Designing a nanobody against an Fe2OG dioxygenase domain

An arginine set between a histidine and an aspartate was the landmark of this site, on a loop of an Fe2OG dioxygenase domain-containing protein from Pseudomonadota. The binder was a nanobody of 120 residues. Every structure and verdict here came from computation, and no affinity was measured.

The target sequence was: MADALRRVGDGGATSLALLPADALAPLLAEARALPYRPAKPVVGQGDAAVHQDFDLTTEIPPGGALMALSWALNELIGAALADMRSPPLPGGFEINDYIVQRYRAGCAGMSPHRDHIRYTGLVAIVMLGGAGRFLVCDDRAGANEREIPTRPGDLLLMRAPGFQGRGDRPFHAVRDITADRYIIGLRHDARPERWTA

The starting nanobody, numbered sequentially along its chain, was: EVQLVESGGGLVQPGGSLRLSCAASGFTIRRRAMAWFRQAPGKEREFVAESLNSRIPLYGASVVGRFTMSRDDSKNTVYLQMNSLRAEDTAVYYCAAEEEDSEVNAYDYWGQGTLVTVSS

Co-folded model of the target and the binder:
């Protein structure tokens, strides 16, 4: 974990093996049963628009396997940050926002974009099943595109605003979906109304 | 109808300062991501600054430490204070706003722009 956090500092995004195959079955089963809706196909205008061809849900069972994974990952990240001499997030990190995405095989995926500015510190993505390419790039046109390898059970980490005191975050895209791709996105939503009920 | 109107552009010498304003109408800027972009002649549009609220501004690498974005939600206006201006800051500056809360960084509304020229 600490080595992966250093690689995020250097390159903006990285991946690592997180889960063995036997841990994936209950997670993928839960993900397949969720109440998906289609994403809005176009967000924004002109050359700043983001094209989206996937389904999503934020309705995650509070006592299920996906929520248990999120708590375990938050503890793992927190422990790694606490052991680092110069942690990239000296105030720690809290996962408080959860999204599951389903990319159907043959869909167009997602055009080059940055995540919303409200997601701060770190973005974590766990690959639950399927196949597709996760790509980082320098801009909305996809300049200098490179793939971050992601297989079922991998964790992808991305820089978000505040990581190492920086404001920048990588552009990224999802393409070449050859089998129904399920991921869970785990984030910190920094909006004040998210901190209290 | 949503409108964003930039003002405060002009001619300034290197090392000088300008303050840009963007007045929004047809919606409230409260709880929305707002941004400044710029486009120099013959170049692609460049991110300058964005803010979700008064506590969370982010800046492009070329302007960090020199530019400050601020918001006045009561006046439905965002500002860009530009200090230590350089010739390479010459551009049309655009205000932008998101239409709805989304998972991605995208801007649905754009102003007409205000020209900033940094020249001796």
């Amino acid at each position: 974990m600490a080595d992966a956090l250093r690689r995020v500092g250097d390159g903006g995004a990285t991946s690592l093996a997180l889960l063995p195959a036997d841990a994936l079955a209950p997670l993928l089963a839960e993900a397949r049963a969720l109440p998906y809706r289609p994403a809005k196909p176009v967000v924004g205008q002109g050359d700043a628009a983001v094209h989206q061809d996937f389904d999503l849900t934020t309705e995650i069972p509070p006592g299920g396997a996906l929520m248990a994974l999120s708590w375990a990952l938050n503890e793992l990240i927190g422990a790694a940050l606490a052991d680092m001499r110069s942690p990239p997030l000296p105030g720690g990190f809290e996962i408080n926002d959860y999204i599951v995405q389903r990319y159907r095989a043959g869909c167009a995926g997602m055009s080059p974009h940055r995540d919303h500015i409200r997601y701060t510190g770190l973005v974590a993505i766990v690959m639950l099943g399927g196949a597709g390419r996760f790509l980082v790039c320098d801009d909305r046109a996809g300049a200098n595109e490179r793939e971050i390898p992601t297989r079922p059970g991998d964790l992808l980490l991305m820089r978000a605003p505040g990581f190492q005191g920086r404001g920048d975050r990588p552009f990224h895209a999802v393409r070449d979906i050859t089998a129904d791709r399920y991921i869970i996105g785990l984030r910190h939503d920094a909006r004040p109304e998210r901190w209290t009920a | 109808e949503v409108q964003l109107v930039e003002s405060g552009g002009g001619l300034v010498q290197p090392g000088g300062s300008l303050r840009l304003s963007c007045a929004a109408s047809g919606f409230t800027i409260r709880r929305r991501a707002m941004a400044w972009f710029r486009q120099a002649p013959g170049k692609e549009r460049e991110f300058v600054a964005e803010s979700l609220n008064s506590r969370i501004p982010l800046y492009g690498a070329s302007v960090v430490g020199r530019f400050t974005m601020s918001r006045d939600d009561s006046k439905n206006t965002v500002y860009l204070q530009m200090n230590s201006l350089r010739a390479e800051d010459t551009a049309v500056y655009y205000c932008a706003a998101e239409e709805e809360d989304s998972e991605v960084n995208a801007y649905d509304y754009w102003g007409q722009g205000t020209l900033v020229t940094v020249s001796s």

That landmark was Arg114, and the target's Arg118, Arg140, Arg169, Arg187 and Arg191 added more positive charge to the site. The nanobody's CDR2 lay against target Ile117, while its acidic CDR3 reached from target His116 to Val43 and Gln45. Each candidate was made from the best design so far, which served as the parent sequence.

Think of the first candidate, L58K with N105H and A106M, as a predicted downgrade to binding. In the parent, Leu58 of CDR2 rested on target Ile117, Pro161 and Gly167. In CDR3, Asn105 hydrogen-bonded to target Arg114 and Arg140, and Ala106 touched target Val43. The candidate could not be placed reliably, so no single substitution could be blamed.

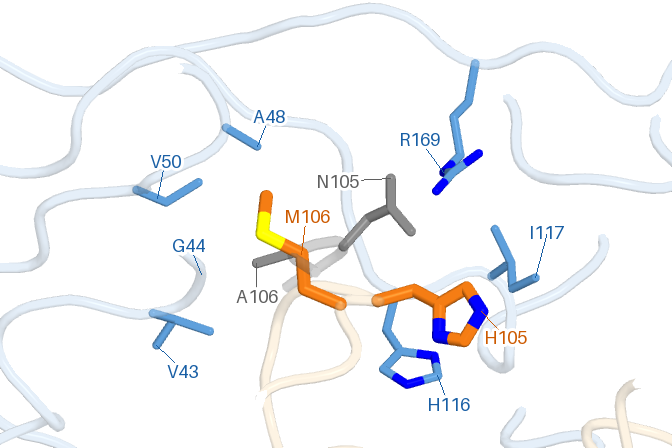
N105H and A106M are shown near target Val43, His116 and Arg169, with old side chains gray, new ones orange and target residues blue. Each close-up shows one of several predicted models, with close polar atoms joined by dashes; only those that persist from model to model count as bonds in the text.

Predicted binding after S51D, L58P and D101V was worse than that of the parent sequence. Ser51 had only grazed target Ile117, but Asp101 in CDR3 had formed salt bridges with target Arg118 and Arg191, which valine cannot do. Proline might also have strained CDR2. No dependable complex emerged to separate these possibilities.

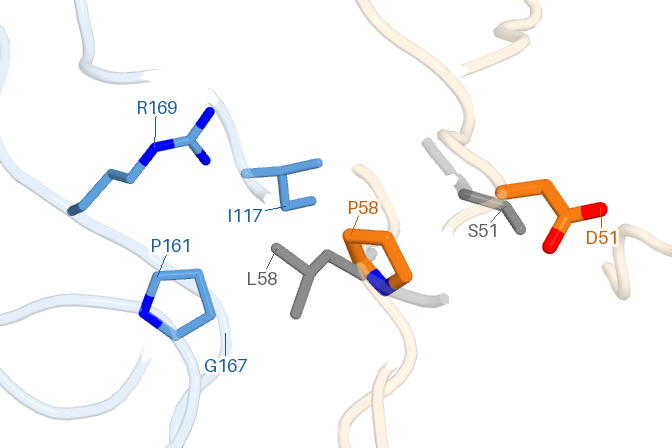
L58P and S51D are shown with target Ile117, Pro161, Gly167 and Arg169.

As far as modelled binding went, I56G was detrimental. This CDR2 isoleucine had merely brushed target Ile117 and Ala190, so contacts hardly explained why the binding mode became uncertain. Glycine may have loosened the loop.

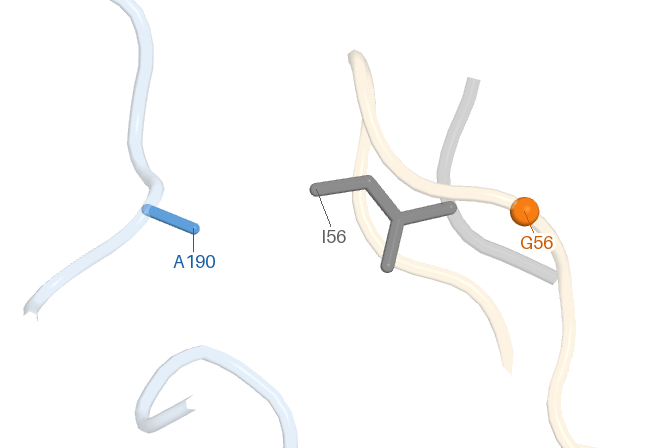
I56G is shown with target Ala190.

Y107N amounted to a large downgrade in predicted binding, with no convincing placement. Tyr107 in CDR3 had met target Gln45 only backbone to backbone, a bond asparagine could also make. The ring perhaps supported the nanobody's own loop.

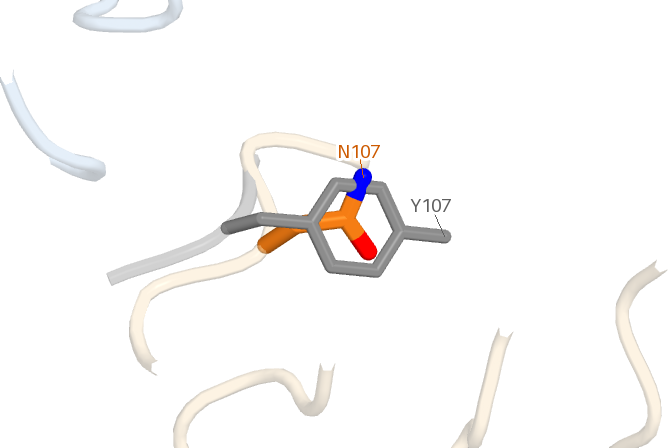
Y107N is shown, with no target residue close enough to draw.

Binding after L58D was predicted to be better than the parent's. The aspartate gave up leucine's hydrophobic contacts for salt bridges with target Arg114 and Arg169, suggesting that charge was worth more here than packing. Elsewhere, nanobody Leu52 gained target Trp195, and framework Arg45 and Trp110 reached target Asp47 and Gln45, respectively. This candidate became the parent sequence.

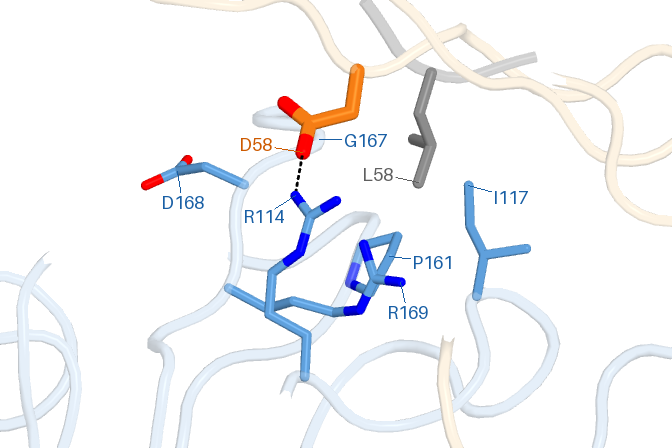
L58D is shown with target Arg114, Ile117 and Arg169.

For computed binding, E50R, N53H and D58L together were strongly detrimental. The nanobody's Glu50 and Asp58 had both paired with target Arg114 and Arg169, while its Asn53 leaned on target Trp195. Removing both acids and adding an arginine plausibly turned attraction into repulsion, although the model offered no trustworthy complex to inspect.

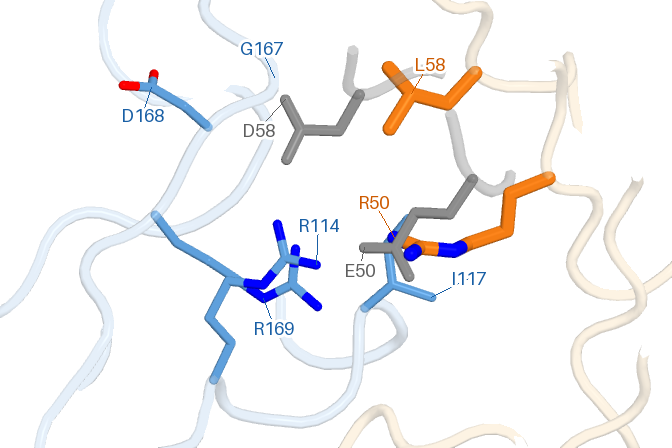
E50R and D58L are shown with target Arg114, Asp168 and Arg169.

Think of E50K, L52F and S102T as a steep downgrade in expected binding. Lysine reversed the charge facing the same two arginines. Phenylalanine added bulk where Leu52 had fitted against target Ile117, Arg118 and Trp195, and threonine put a branch beside a backbone hydrogen bond to Arg118. The placement was unreliable, and charge reversal was only one suspect.

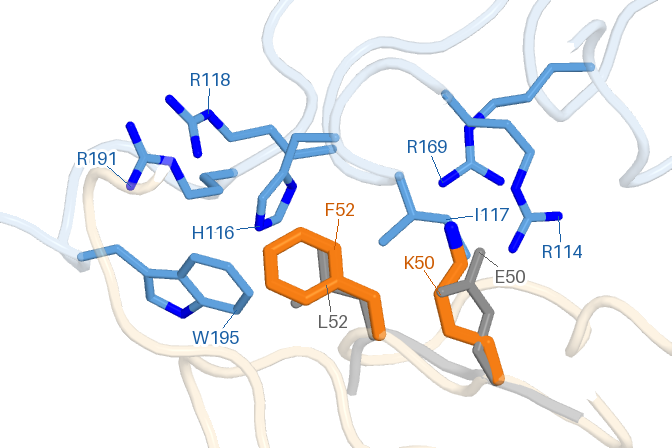
L52F and E50K, laid onto the parent's pose, are shown with target Arg114, Arg118, Arg169 and Trp195.

Modelled binding after R31K was on par with that of the parent, which was kept. Arg31 in CDR1 had skimmed target Thr196 and Ala197, and lysine held no lasting contact, so little was at stake. New contacts elsewhere, including nanobody Ile56 with target Thr120, brought no net benefit.

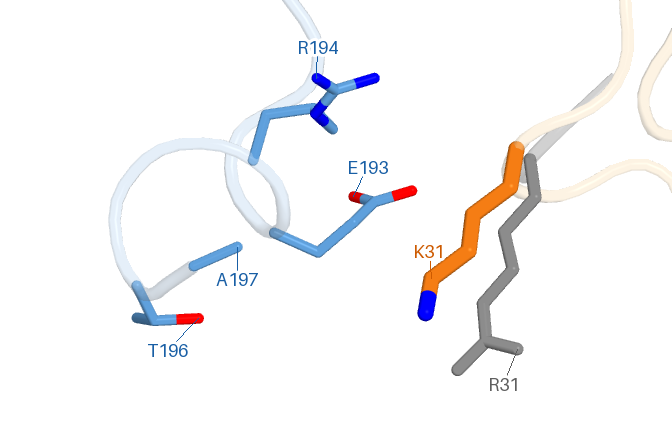
R31K is shown with target Glu193, Arg194, Thr196 and Ala197.

As for predicted binding, R31N with D101V and A106M was highly detrimental, leaving no credible complex. The nanobody's Arg31 had only a glancing contact, as did its Asp101 with target Arg191. Ala106 sat directly on target Val43, so crowding by methionine was a reasonable but unproven explanation.

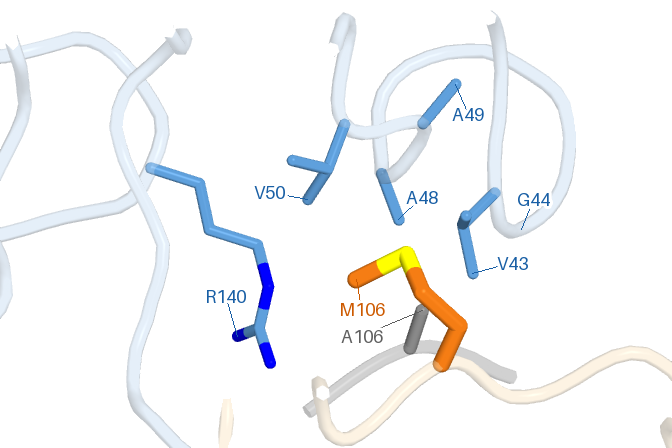
A106M is shown with target Val43, Gly44, Ala48 and Val50.

N105H on its own counted as a major downgrade to computed binding. Asn105 had nestled against target Arg114, hydrogen-bonding through both backbone and side chain. With histidine the nanobody found no clear position, perhaps because a rigid ring could not reproduce that fit.

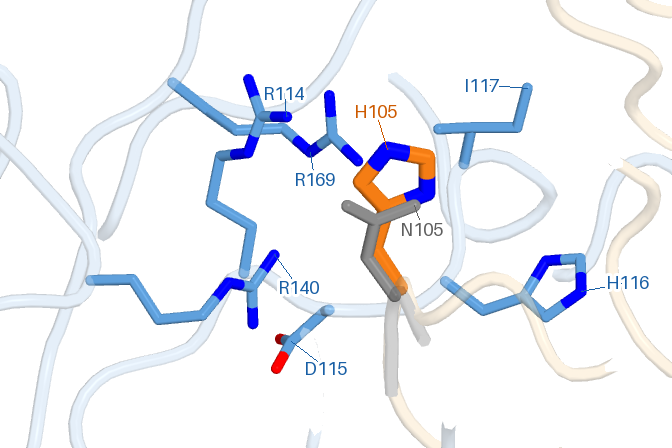
N105H is shown with target Arg114, His116, Arg140 and Arg169.

Expected binding after A106I was far worse than the parent's, and the docking was again uncertain. Isoleucine might seem a natural partner for target Val43, but alanine apparently filled the available room. That reading also fitted both candidates containing A106M.

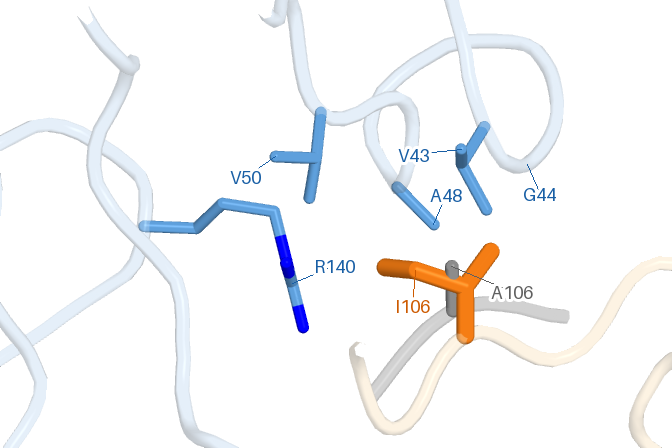
A106I is shown with target Val43, Gly44, Ala48 and Val50.

As far as predicted binding went, N105D was beneficial. Aspartate kept asparagine's shape and its backbone bond to target Arg114, while adding salt bridges to Arg114 and Arg140. Framework Phe47 also settled against Arg114, and nanobody Asp58 against target Asp168. Charge without extra bulk seemed to suit this spot, and the substitution was carried forward.

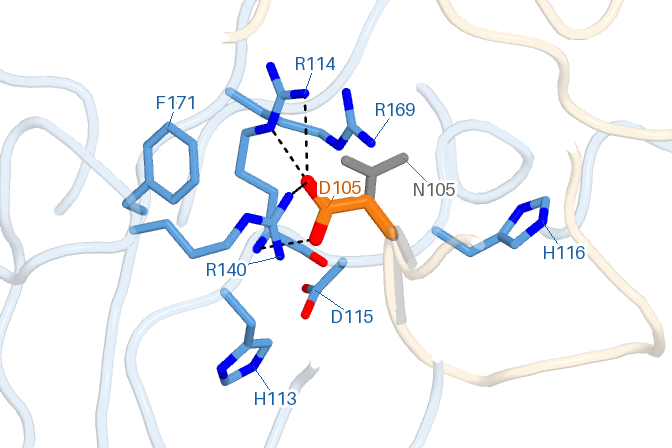
N105D is shown with target Arg114, Arg140 and Arg169.

Think of R31N, P57K and E100L as a large upgrade to modelled binding. By now Arg31 lay on target Trp195 and hydrogen-bonded to the backbone there and at Arg194. Asparagine instead met target Arg191, through packing and a backbone hydrogen bond. In CDR3, Glu100 had lacked a stable partner, whereas leucine rested on Trp195, a sensible hydrophobic pairing. Lys57 in CDR2 stayed as marginal as the proline had been, and nanobody Leu52 lost target Ile117. The credit could not be divided, and all three entered the parent sequence.

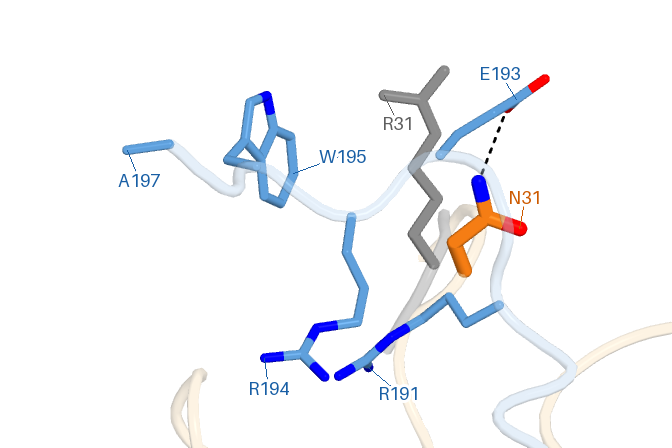
R31N is shown with target Arg191, Arg194 and Trp195.

Computed binding after E103L was about level with the parent's, and the substitution was not retained. Glu103 in CDR3 had made salt bridges with target Arg118 and Arg187 and a hydrogen bond to Tyr119. Leucine gave these up, kept the backbone bond to His116 and leaned on target Ile99. Hydrophobic contact apparently compensated for the lost charge.

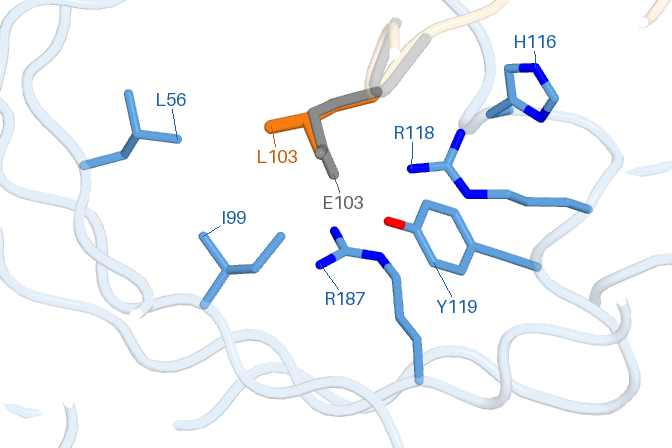
E103L is shown with target Ile99, Arg118, Tyr119 and Arg187.

In terms of expected binding, I56L, K57D and D105E were neutral, so the parent stood. Leucine covered target Ile117 and Thr120 as isoleucine now did, and position 57 remained peripheral with either charge. Glutamate preserved the salt bridges to target Arg114 and Arg140, though one hydrogen bond to the Arg114 backbone disappeared.

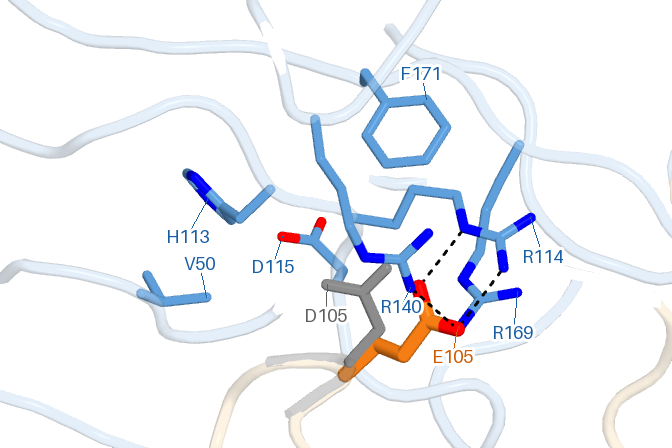
D105E is shown with target Arg114, Arg140 and Arg169.

D101G, S102Q and E103Y came out as a predicted upgrade to binding. Asp101 had scarcely reached target Arg194, so glycine sacrificed little. Gln102 kept serine's backbone bond to target Arg118 and added contact with Val43. Tyr103 surrendered glutamate's salt bridges but kept the bond to His116 and lay against target Leu56 and Ile99. Broader packing may have helped, although no substitution was tested alone. This became the new parent sequence.

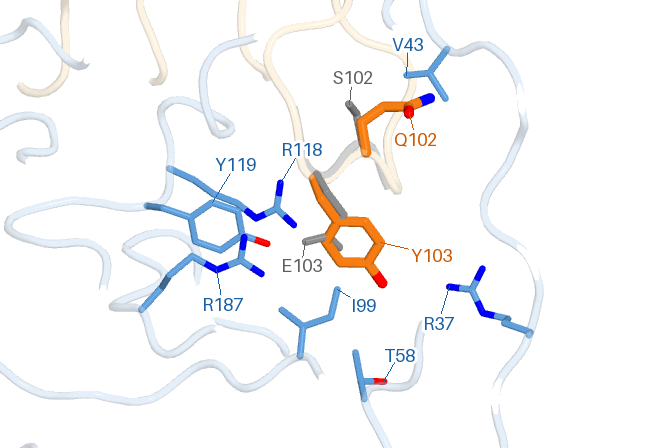
E103Y and S102Q are shown with target Val43, Ile99, Arg118 and Arg187.

Binding after L52S, I56Y and Y107T was predicted to be far worse than the parent's, with no reliable structure. Serine shortened a side chain that had rested on target Arg118 and Arg191, and tyrosine enlarged one lying on Ile117 and Thr120. Threonine removed the Tyr107 ring, whose replacement had already proved costly in the models.

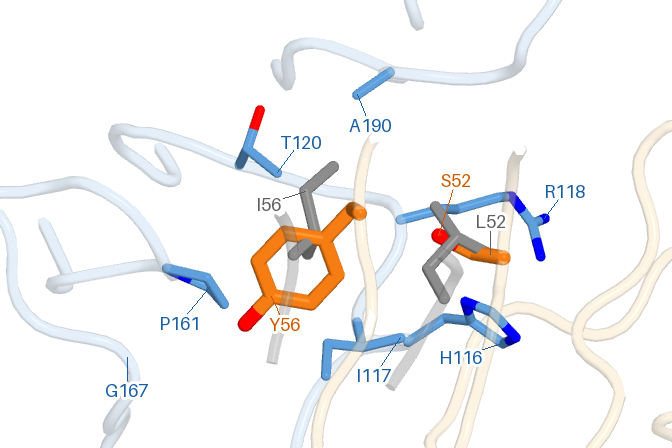
I56Y and L52S are shown with target Ile117, Arg118 and Thr120.

The best design therefore carried R31N, P57K, L58D, E100L, D101G, S102Q, E103Y and N105D. Its interface was modelled with confidence, and its predicted binding was far better than that of the starting nanobody.

Its sequence was: EVQLVESGGGLVQPGGSLRLSCAASGFTIRNRAMAWFRQAPGKEREFVAESLNSRIKDYGASVVGRFTMSRDDSKNTVYLQMNSLRAEDTAVYYCAAEELGQYVDAYDYWGQGTLVTVSS

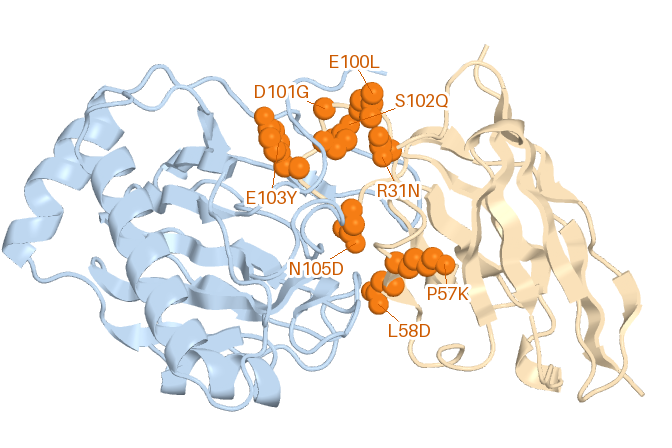
The final complex is shown with the target pale blue, the nanobody pale orange and side chains that differ from the start as orange spheres.

What, then, did this target want? The predictions favored acids at nanobody positions 50, 58 and 105, facing target Arg114 and its neighbors Arg169 and Arg140. Single substitutions supported aspartate at 58 and 105, while the case for Glu50 rested on its contacts and on combined substitutions. Acid was not needed everywhere, since position 103 accepted leucine or tyrosine against target Ile99, with its backbone bond to His116 intact.

The models also favored keeping a small alanine at 106, tyrosine at 107 and aliphatic side chains at 56 and, less certainly, 52. Asn31, Leu100 and Gln102 earned their places only as members of groups. The things to avoid, by these predictions, were histidine at 105, bulk at 106, glycine at 56, loss of the ring at 107 and, probably, positive charge at 50 or 58.